# Side-chain substitutions in a minibinder against an XRE family transcriptional regulator

The starting design is a 73-residue minibinder that lays its second and third helices against an XRE family transcriptional regulator.

Target sequence: MEKEFINGYRRMGIDIEPLEDGTVKVTQARLINGYILNQKQLIERGKELYPDAKIIPVAYSLNVDDITIEWIESKMQEFGIKRNDLIKQLAIDRSSLSLIMSGKRELSKPMRATFFYYFLTYELNRDFREHLDSL

Starting design: QTERERERREGLQLLEREEQEIQQLARNGKISQQQALNLIAQLFRARRLFLEDEEWTVIDVLLYIRQVRDQIQ

Predicted starting complex, target first:
């Protein structure tokens, strides 16, 4: 029971980790459905399994190093997104995008986050559109 | 084999039931139509994950539904 829920939470992007001093750290490590849990919700999940423990909630933090030019190109290909779509939908300057995608300008951390959330939003909307089209 | 089919059917039934409940909340004015559509989109993503990832079980579906329900408070 406890093992099954810990593994299930991990697949939901939530790591529940008991520490040596008896505290339990609850981290949202991944966004699987785009919902960022607040600290109360993270504490609640820890208390469900460890009701007497001190719970340390750790809110979601994006690992921007994972968002590379190769990752962006892969997502564009997967979704059929063109550079002109990025220019319009991210309000990004055409020359800036060209320098970024060629590697001549480094992706800033905020820009990496912008691409991450853009593709996540796009994927969620695509899944929903496919549902509506099947009606 | 039969057990996998039963678990898959059960997980899909849970997702379908939750979609119907979200639609009912929107019809009753408890949530907006836009919120209902957003939550249903997340359920459709869960359906895709459940069918495509052989490690997913009914427990994963239940935990995902809980995360969707957290957005309704």
């Amino acid at each position: 029971m406890e093992k099954e829920f810990i593994n299930g939470y991990r697949r939901m992007g939530i790591d529940i980790e008991p520490l040596e001093d008896g505290t339990v750290k609850v981290t949202q490590a991944r966004l699987i459905n785009g919902y960022i849990l607040n600290q109360k919700q993270l504490i609640e999940r820890g208390k469900e399994l460890y009701p007497d423990a001190k719970i340390i909630p750790v809110a979601y933090s994006l690992n921007v190093d994972d968002i590379t030019i190769e990752w962006i190109e892969s997502k564009m290909q997967e979704f059929g997104i063109k550079r002109n779509d990025l220019i319009k939908q991210l309000a990004i300057d055409r020359s800036s995008l060209s320098l970024i995608m060629s590697g001549k300008r480094e992706l800033s951390k905020p820009m990496r986050a912008t691409f991450f959330y853009y593709f996540l939003t796009y994927e969620l909307n695509r899944d929903f559109r496919e549902h509506l089209d099947s009606l | 084999q039969t057990e996998r089919e039963r678990e898959r059917r059960e997980g899909l039934q849970l997702l379908e039931r939750e979609e119907q409940e979200i639609q009912q909340l929107a019809r009753n004015g408890k949530i907006s139509q836009q919120q209902a559509l957003n939550l249903i989109a997340q359920l459709f993503r869960a359906r895709r994950l459940f069918l495509e990832d052989e490690e997913w079980t009914v427990i994963d579906v239940l935990l995902y539904i809980r995360q969707v329900r957290d957005q309704i408070q």

Binder helix 2 meets the target helix running from Glu123 to His131. Helix 3 covers target Phe5, Gly8, Tyr9 and Met12, reaches the loop around Asn33 and Tyr35, and forms salt bridges with Arg11, Arg45 and Glu48. All structures and binding effects here are computed estimates that await experimental confirmation. Each mutant is made from, and compared with, the best design so far, called the template.

## Leu37→Phe + Phe44→Tyr + Leu63→Ala + Asp70→Lys

The predicted outcome of Leu37→Phe + Phe44→Tyr + Leu63→Ala + Asp70→Lys is a loss of binding. Binder Leu63 touches target Phe5, Gly8, Tyr9 and Met12, whereas alanine reaches only Gly8. Lys70 trades a salt bridge with target Arg45 for one with Glu48, Tyr44 adds a hydrogen bond to target His131, and Phe37 stays on target Phe128. Lost packing at position 63 is a likely cause, though this mutant does not isolate it.

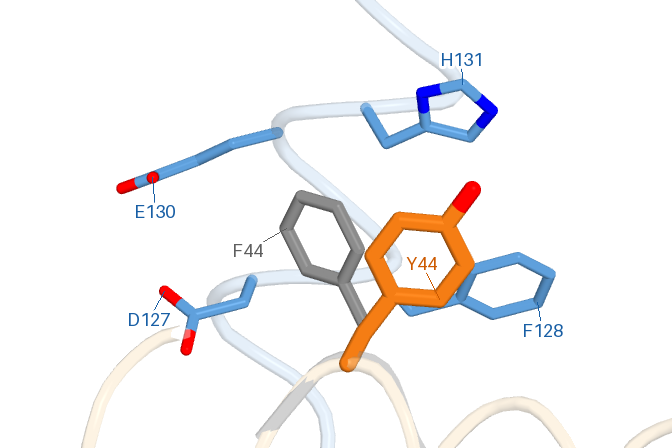
Phe44→Tyr near target Phe128 and His131, with the old side chain gray, the new one orange and target residues blue. These views use one predicted model apiece and draw its polar contacts as dashes; the text goes by what most predictions agree on, which may be fewer bonds.

## Gln23→Arg + Gln35→Leu + Leu37→His + Ile59→Pro

With Gln23→Arg + Gln35→Leu + Leu37→His + Ile59→Pro, the modelled complex seems more loosely bound, and the binder cannot be placed reliably. In the template, neither glutamine has a lasting target contact, while Leu37 rests on target Phe128 and Ile59 on target Glu4. Proline may disturb helix 3, although any of the substitutions could contribute.

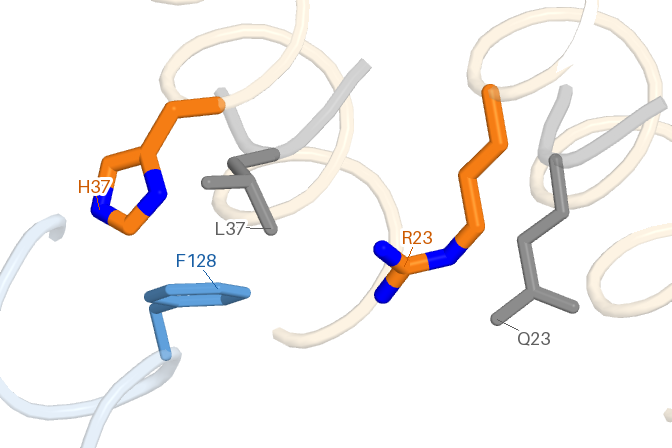
Leu37→His and Gln23→Arg, shown with target Phe128.

## Arg48→Lys + Glu55→Leu + Asp60→Thr + Gln67→Ser

The interface after Arg48→Lys + Glu55→Leu + Asp60→Thr + Gln67→Ser is predicted to be less stable, with no dependable binding geometry. In the template, Arg48 pairs with target Asp127, Asp60 pairs with target Arg11, which Glu55 only grazes, and Gln67 hydrogen-bonds to target Asn33. Altering these polar contacts together may be more than the interface tolerates.

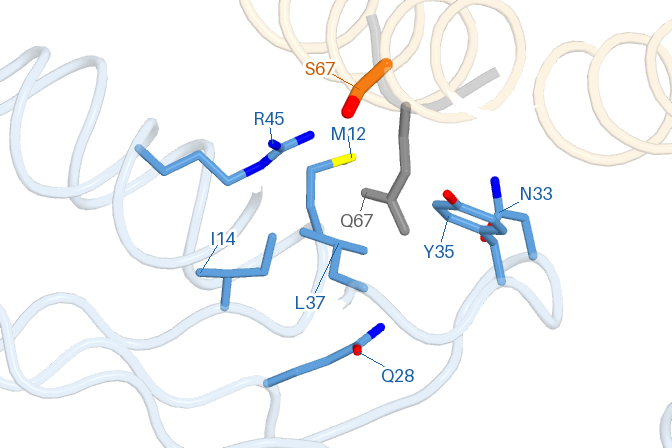
Gln67→Ser laid onto the template's pose, near target Asn33, Tyr35 and Leu37.

## Gln71→Met

The computed effect of Gln71→Met on binding is neutral, so the template stands. Both side chains lie against target Tyr35, which binder Asp70 now also touches. A more hydrophobic residue seems to offer little at this end of helix 3.

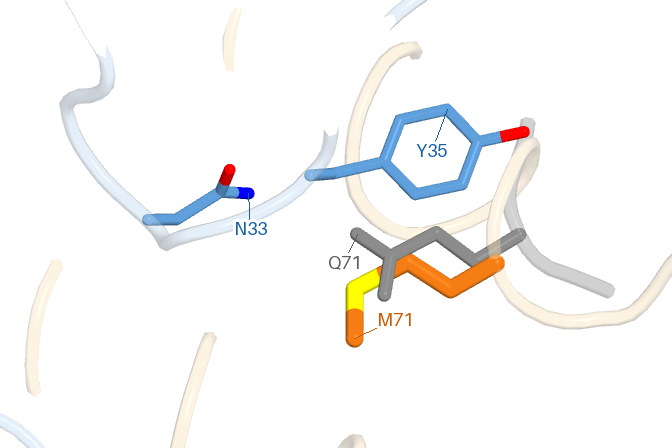
Gln71→Met beside target Asn33 and Tyr35.

## Tyr64→Leu

With Tyr64→Leu in place, the binder is predicted to underperform the template. Tyrosine spans target Met12 and Asn33, but leucine reaches only Met12, and binder Gln67 shifts its packing from target Asn33 to Tyr35. The longer aromatic side chain probably helps by linking the target's helix and loop.

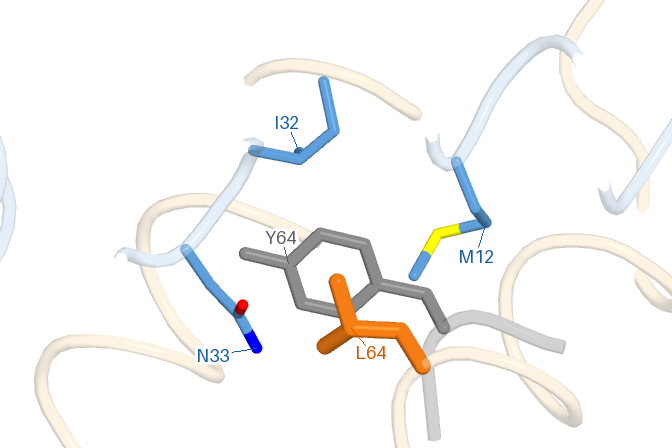
Tyr64→Leu with target Met12, Ile32 and Asn33.

## Leu63→Met

The expected outcome of Leu63→Met is a loss of binding. No trustworthy pose emerges, so the new contacts are unknown. Methionine is also hydrophobic, but its flexible, unbranched chain may fit the patch around target Gly8 and Tyr9 less well than leucine does.

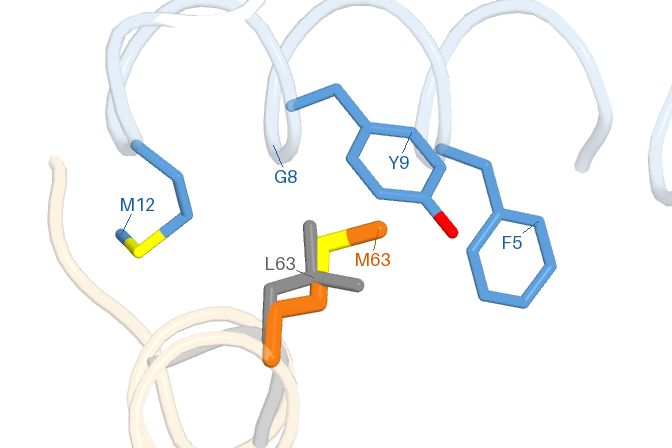
Leu63→Met with target Phe5, Gly8, Tyr9 and Met12.

## Gln67→Tyr

With Gln67→Tyr, the modelled complex seems about as tightly bound, and glutamine is retained. Tyrosine replaces the hydrogen bond to target Asn33 with bonds to Gln28 and the Tyr35 backbone, and covers more of that loop. Binder Tyr64 meanwhile loses contact with target Asn33, so gains and losses may cancel.

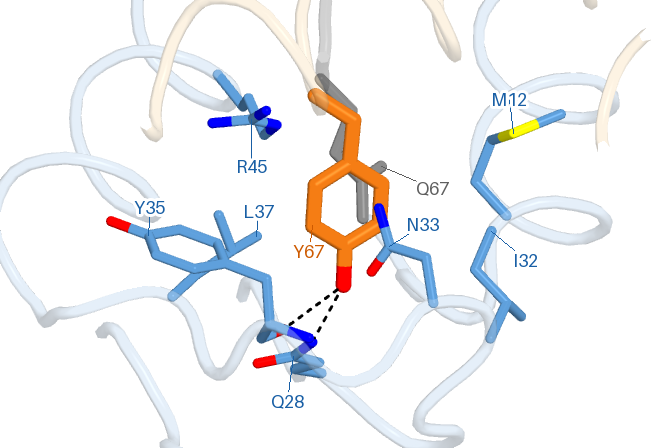
Gln67→Tyr among target Gln28, Ile32, Asn33, Tyr35 and Leu37.

## Ala41→Trp

The interface after Ala41→Trp is computed to be less stable, and the binder's placement becomes uncertain. Alanine sits directly against target Phe128, where there is plausibly too little room for an indole ring.

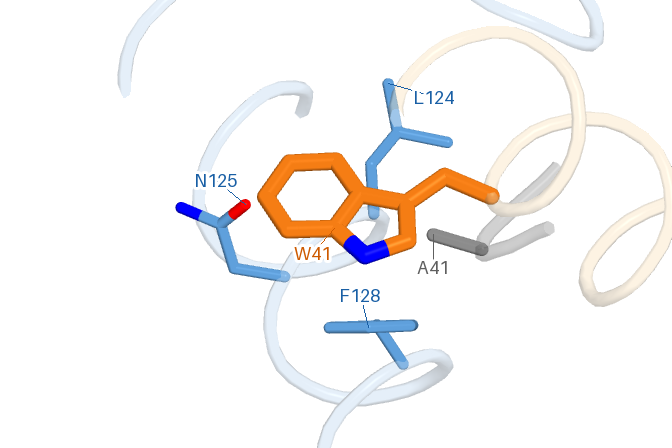
Ala41→Trp with target Leu124, Asn125 and Phe128.

## Asp60→Val

The predicted effect of Asp60→Val on binding is strongly favorable, and this mutant becomes the template. Aspartate contacts only target Arg11, forming a salt bridge, whereas valine packs against Gly8, Arg11 and Met12. Binder Glu55 takes over the pairing with target Arg11. The substitution thus appears to enlarge the hydrophobic patch beside binder Leu63 while leaving the arginine with an acidic partner.

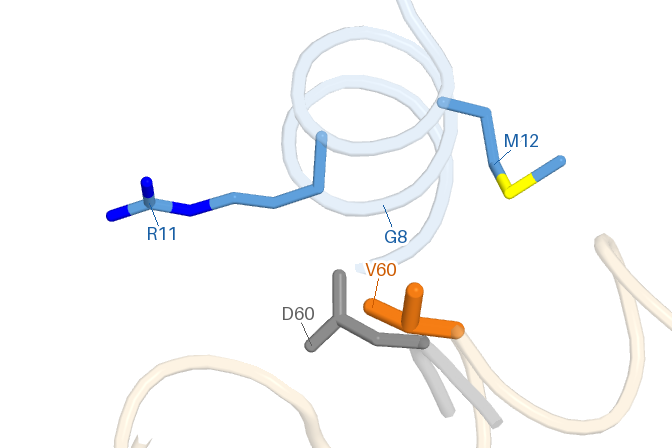
Asp60→Val with target Gly8, Arg11 and Met12.

## Asn28→Glu

With Asn28→Glu in place, the binder is expected to match the template, which is kept. Neither residue makes a persistent target contact from this position in helix 1, consistent with the added charge mattering little.

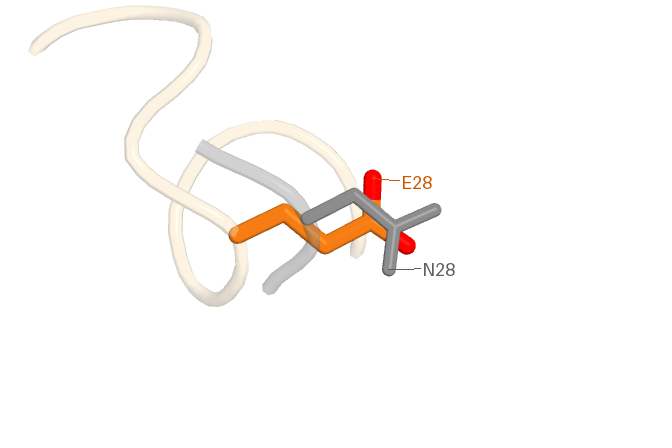
Asn28→Glu, with no target residue close enough to be drawn.

## Arg45→His

The computed outcome of Arg45→His in the binder is a gain in binding, and the substitution is carried forward. Arginine forms salt bridges with target Glu123 and Asp127 and hydrogen-bonds to the Ile32 backbone. Histidine gives these up, keeps the contact with target Leu124, packs against Glu123 and hydrogen-bonds to Asp127. Binder Leu37 and Phe44 gain contacts with target Phe128 and Asp127, respectively, suggesting that the compact ring lets helix 2 seat better.

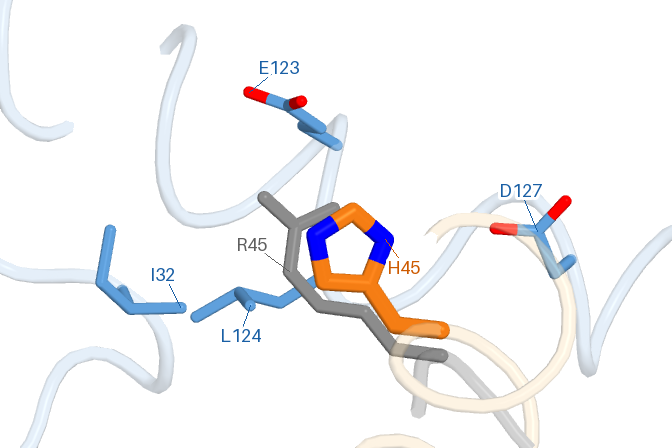
Binder Arg45→His with target Ile32, Glu123, Leu124 and Asp127.

## Asp70→Tyr

With Asp70→Tyr, the modelled complex seems far more loosely bound. Tyrosine lies against target Arg45 and hydrogen-bonds to Glu48, but forfeits aspartate's salt bridge to that arginine and its contact with target Tyr35. Farther away, binder His45, Asp53 and Trp56 lose interactions with target Asp127, Arg11 and Met12, respectively. A negative charge here probably helps hold the binder in position.

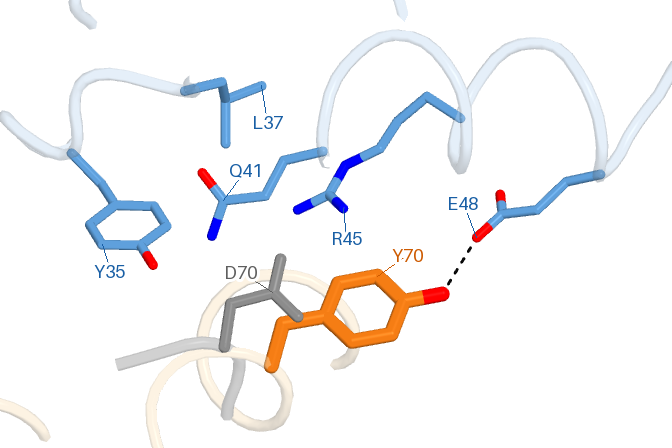
Asp70→Tyr near target Tyr35, Arg45 and Glu48.

## Glu54→Pro

The interface after Glu54→Pro is predicted to be about as stable as before, and the template is unchanged. Neither side chain engages the target steadily, and the binder's loop seems to accommodate proline. Binder His45 loses its hydrogen bond to target Asp127 at no evident cost.

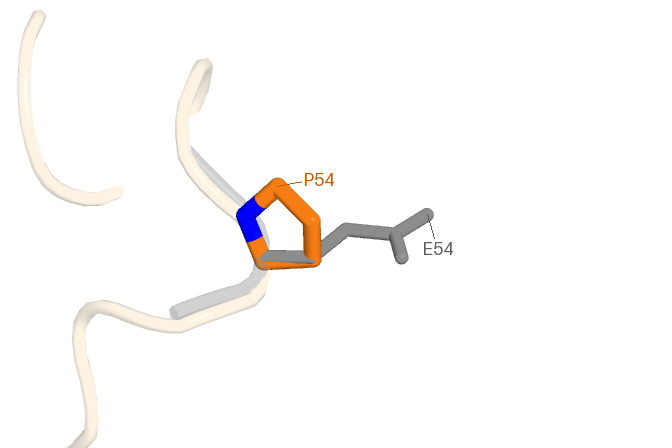
Glu54→Pro, with no target residue near enough to appear.

## Leu63→Ala

The computed effect of Leu63→Ala alone on binding is strongly detrimental. Leucine rests on target Gly8 and Tyr9, whereas alanine merely brushes Tyr9 and Met12. The hydrogen bond from binder His45 to target Asp127 also disappears. Because glycine has no side chain, the binder must supply the bulk here, and a methyl group likely leaves a cavity.

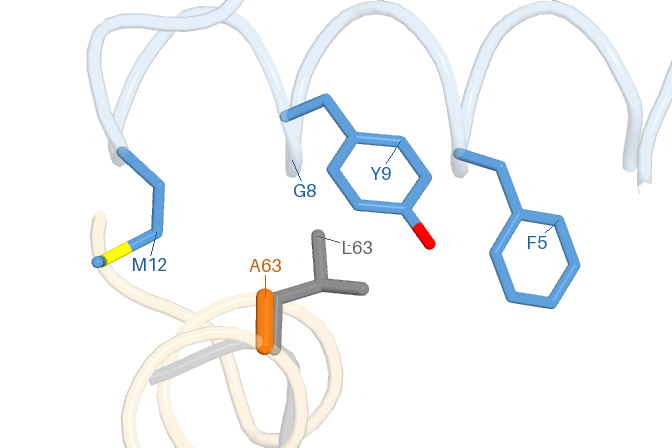
Leu63→Ala with target Phe5, Gly8, Tyr9 and Met12.

## Phe44→Asn + Asp53→Ala + Ile59→Val + Arg66→Gln

With Phe44→Asn + Asp53→Ala + Ile59→Val + Arg66→Gln in place, the binder is predicted to underperform the template. Asn44 still touches target His131 but loses Asp127 and Phe128. Ala53 cannot pair with target Arg11, and Gln66 keeps the hydrogen bond to target Tyr9 but not the salt bridge to Glu48. Val59 preserves the contacts with target Glu4 and Phe5. The costs of lost aromatic packing and lost charge pairs cannot be separated.

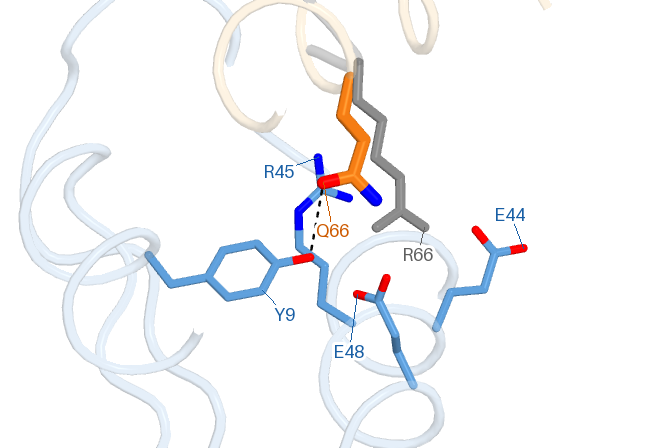
Arg66→Gln with target Tyr9, Glu44, Arg45 and Glu48.

## Leu37→Gln

The expected outcome of Leu37→Gln in the binder is no real change in binding, and leucine stays. Glutamine lies against target Phe128 as leucine does, which suggests that this contact does not demand a hydrophobic residue.

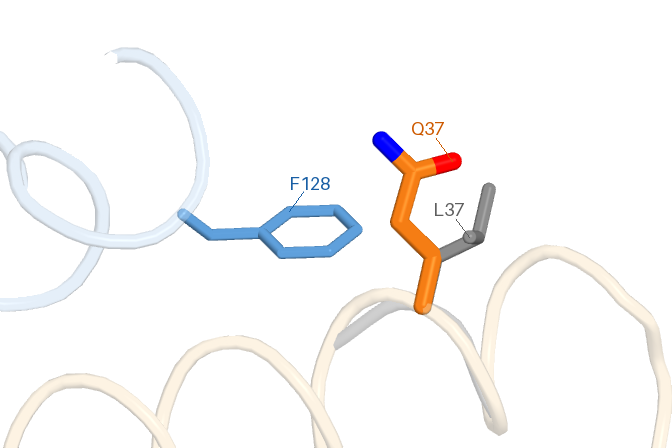
Binder Leu37→Gln beside target Phe128.

## Arg9→Glu + Gln35→Leu + Leu63→Phe + Asp70→Glu

With Arg9→Glu + Gln35→Leu + Leu63→Phe + Asp70→Glu, the modelled complex seems more tightly bound, and all four substitutions are kept. Phe63 adds target Phe5 to the contacts with Gly8 and Tyr9. Glu70 preserves the salt bridge with target Arg45 and the contact with Tyr35, despite approaching the like-charged Glu44. Binder His45 moves its hydrogen bond from target Asp127 to Glu123, while binder positions 9 and 35 remain without stable target contacts. Fuller packing by Phe63 is a reasonable explanation, but no single substitution can be credited.

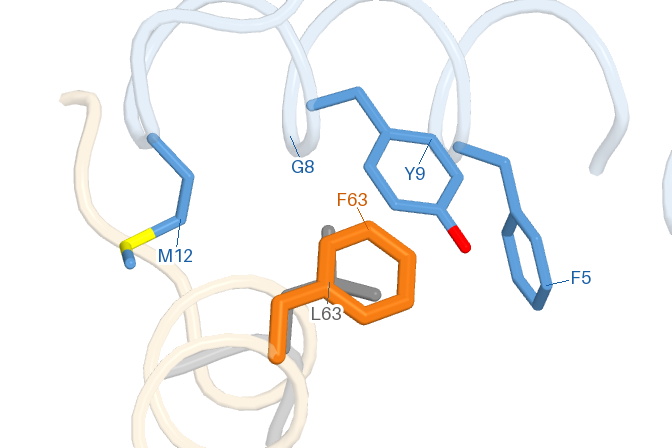
Leu63→Phe with target Phe5, Gly8, Tyr9 and Met12.

## The resulting design and the target's preferences

The best design overall carries Arg9→Glu + Gln35→Leu + Arg45→His + Asp60→Val + Leu63→Phe + Asp70→Glu. It is predicted to bind far better than the starting design, and its interface is modelled with confidence.

Final design: QTEREREREEGLQLLEREEQEIQQLARNGKISQQLALNLIAQLFHARRLFLEDEEWTVIVVLFYIRQVREQIQ

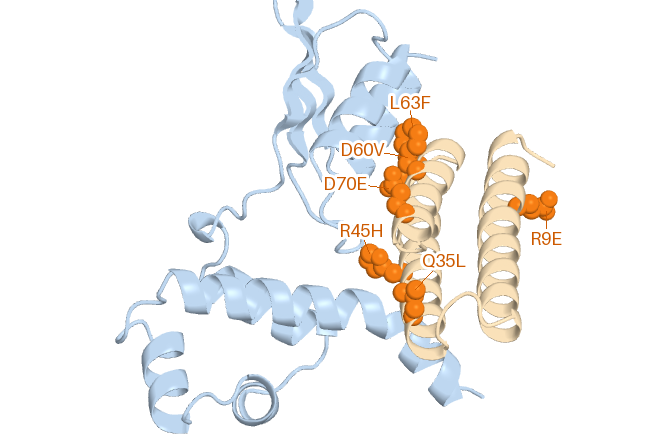
The whole final complex, with the target pale blue, the binder pale orange and side chains that differ from the start as orange spheres.

The predictions favor a hydrophobic face on binder helix 3 over target Phe5, Gly8, Tyr9 and Met12. This means valine at position 60, leucine or phenylalanine at 63, and tyrosine at 64 reaching toward target Asn33. Around this patch they favor complementary charges: an acid at 70 for target Arg45, acidic loop residues at 53 and 55 for target Arg11, and arginine at 66 for target Glu48, although positions 53, 55 and 66 are varied only in combination with others.

On helix 2, the predictions prefer histidine to arginine at 45, with a small residue at 41 and probably an aromatic one at 44 against target Phe128. Binder positions 28, 37, 54, 67 and 71 each accept a substitution without benefit. The changes to avoid are alanine or methionine at 63, leucine at 64, tryptophan at 41, loss of the negative charge at 70 and, less certainly, proline within helix 3.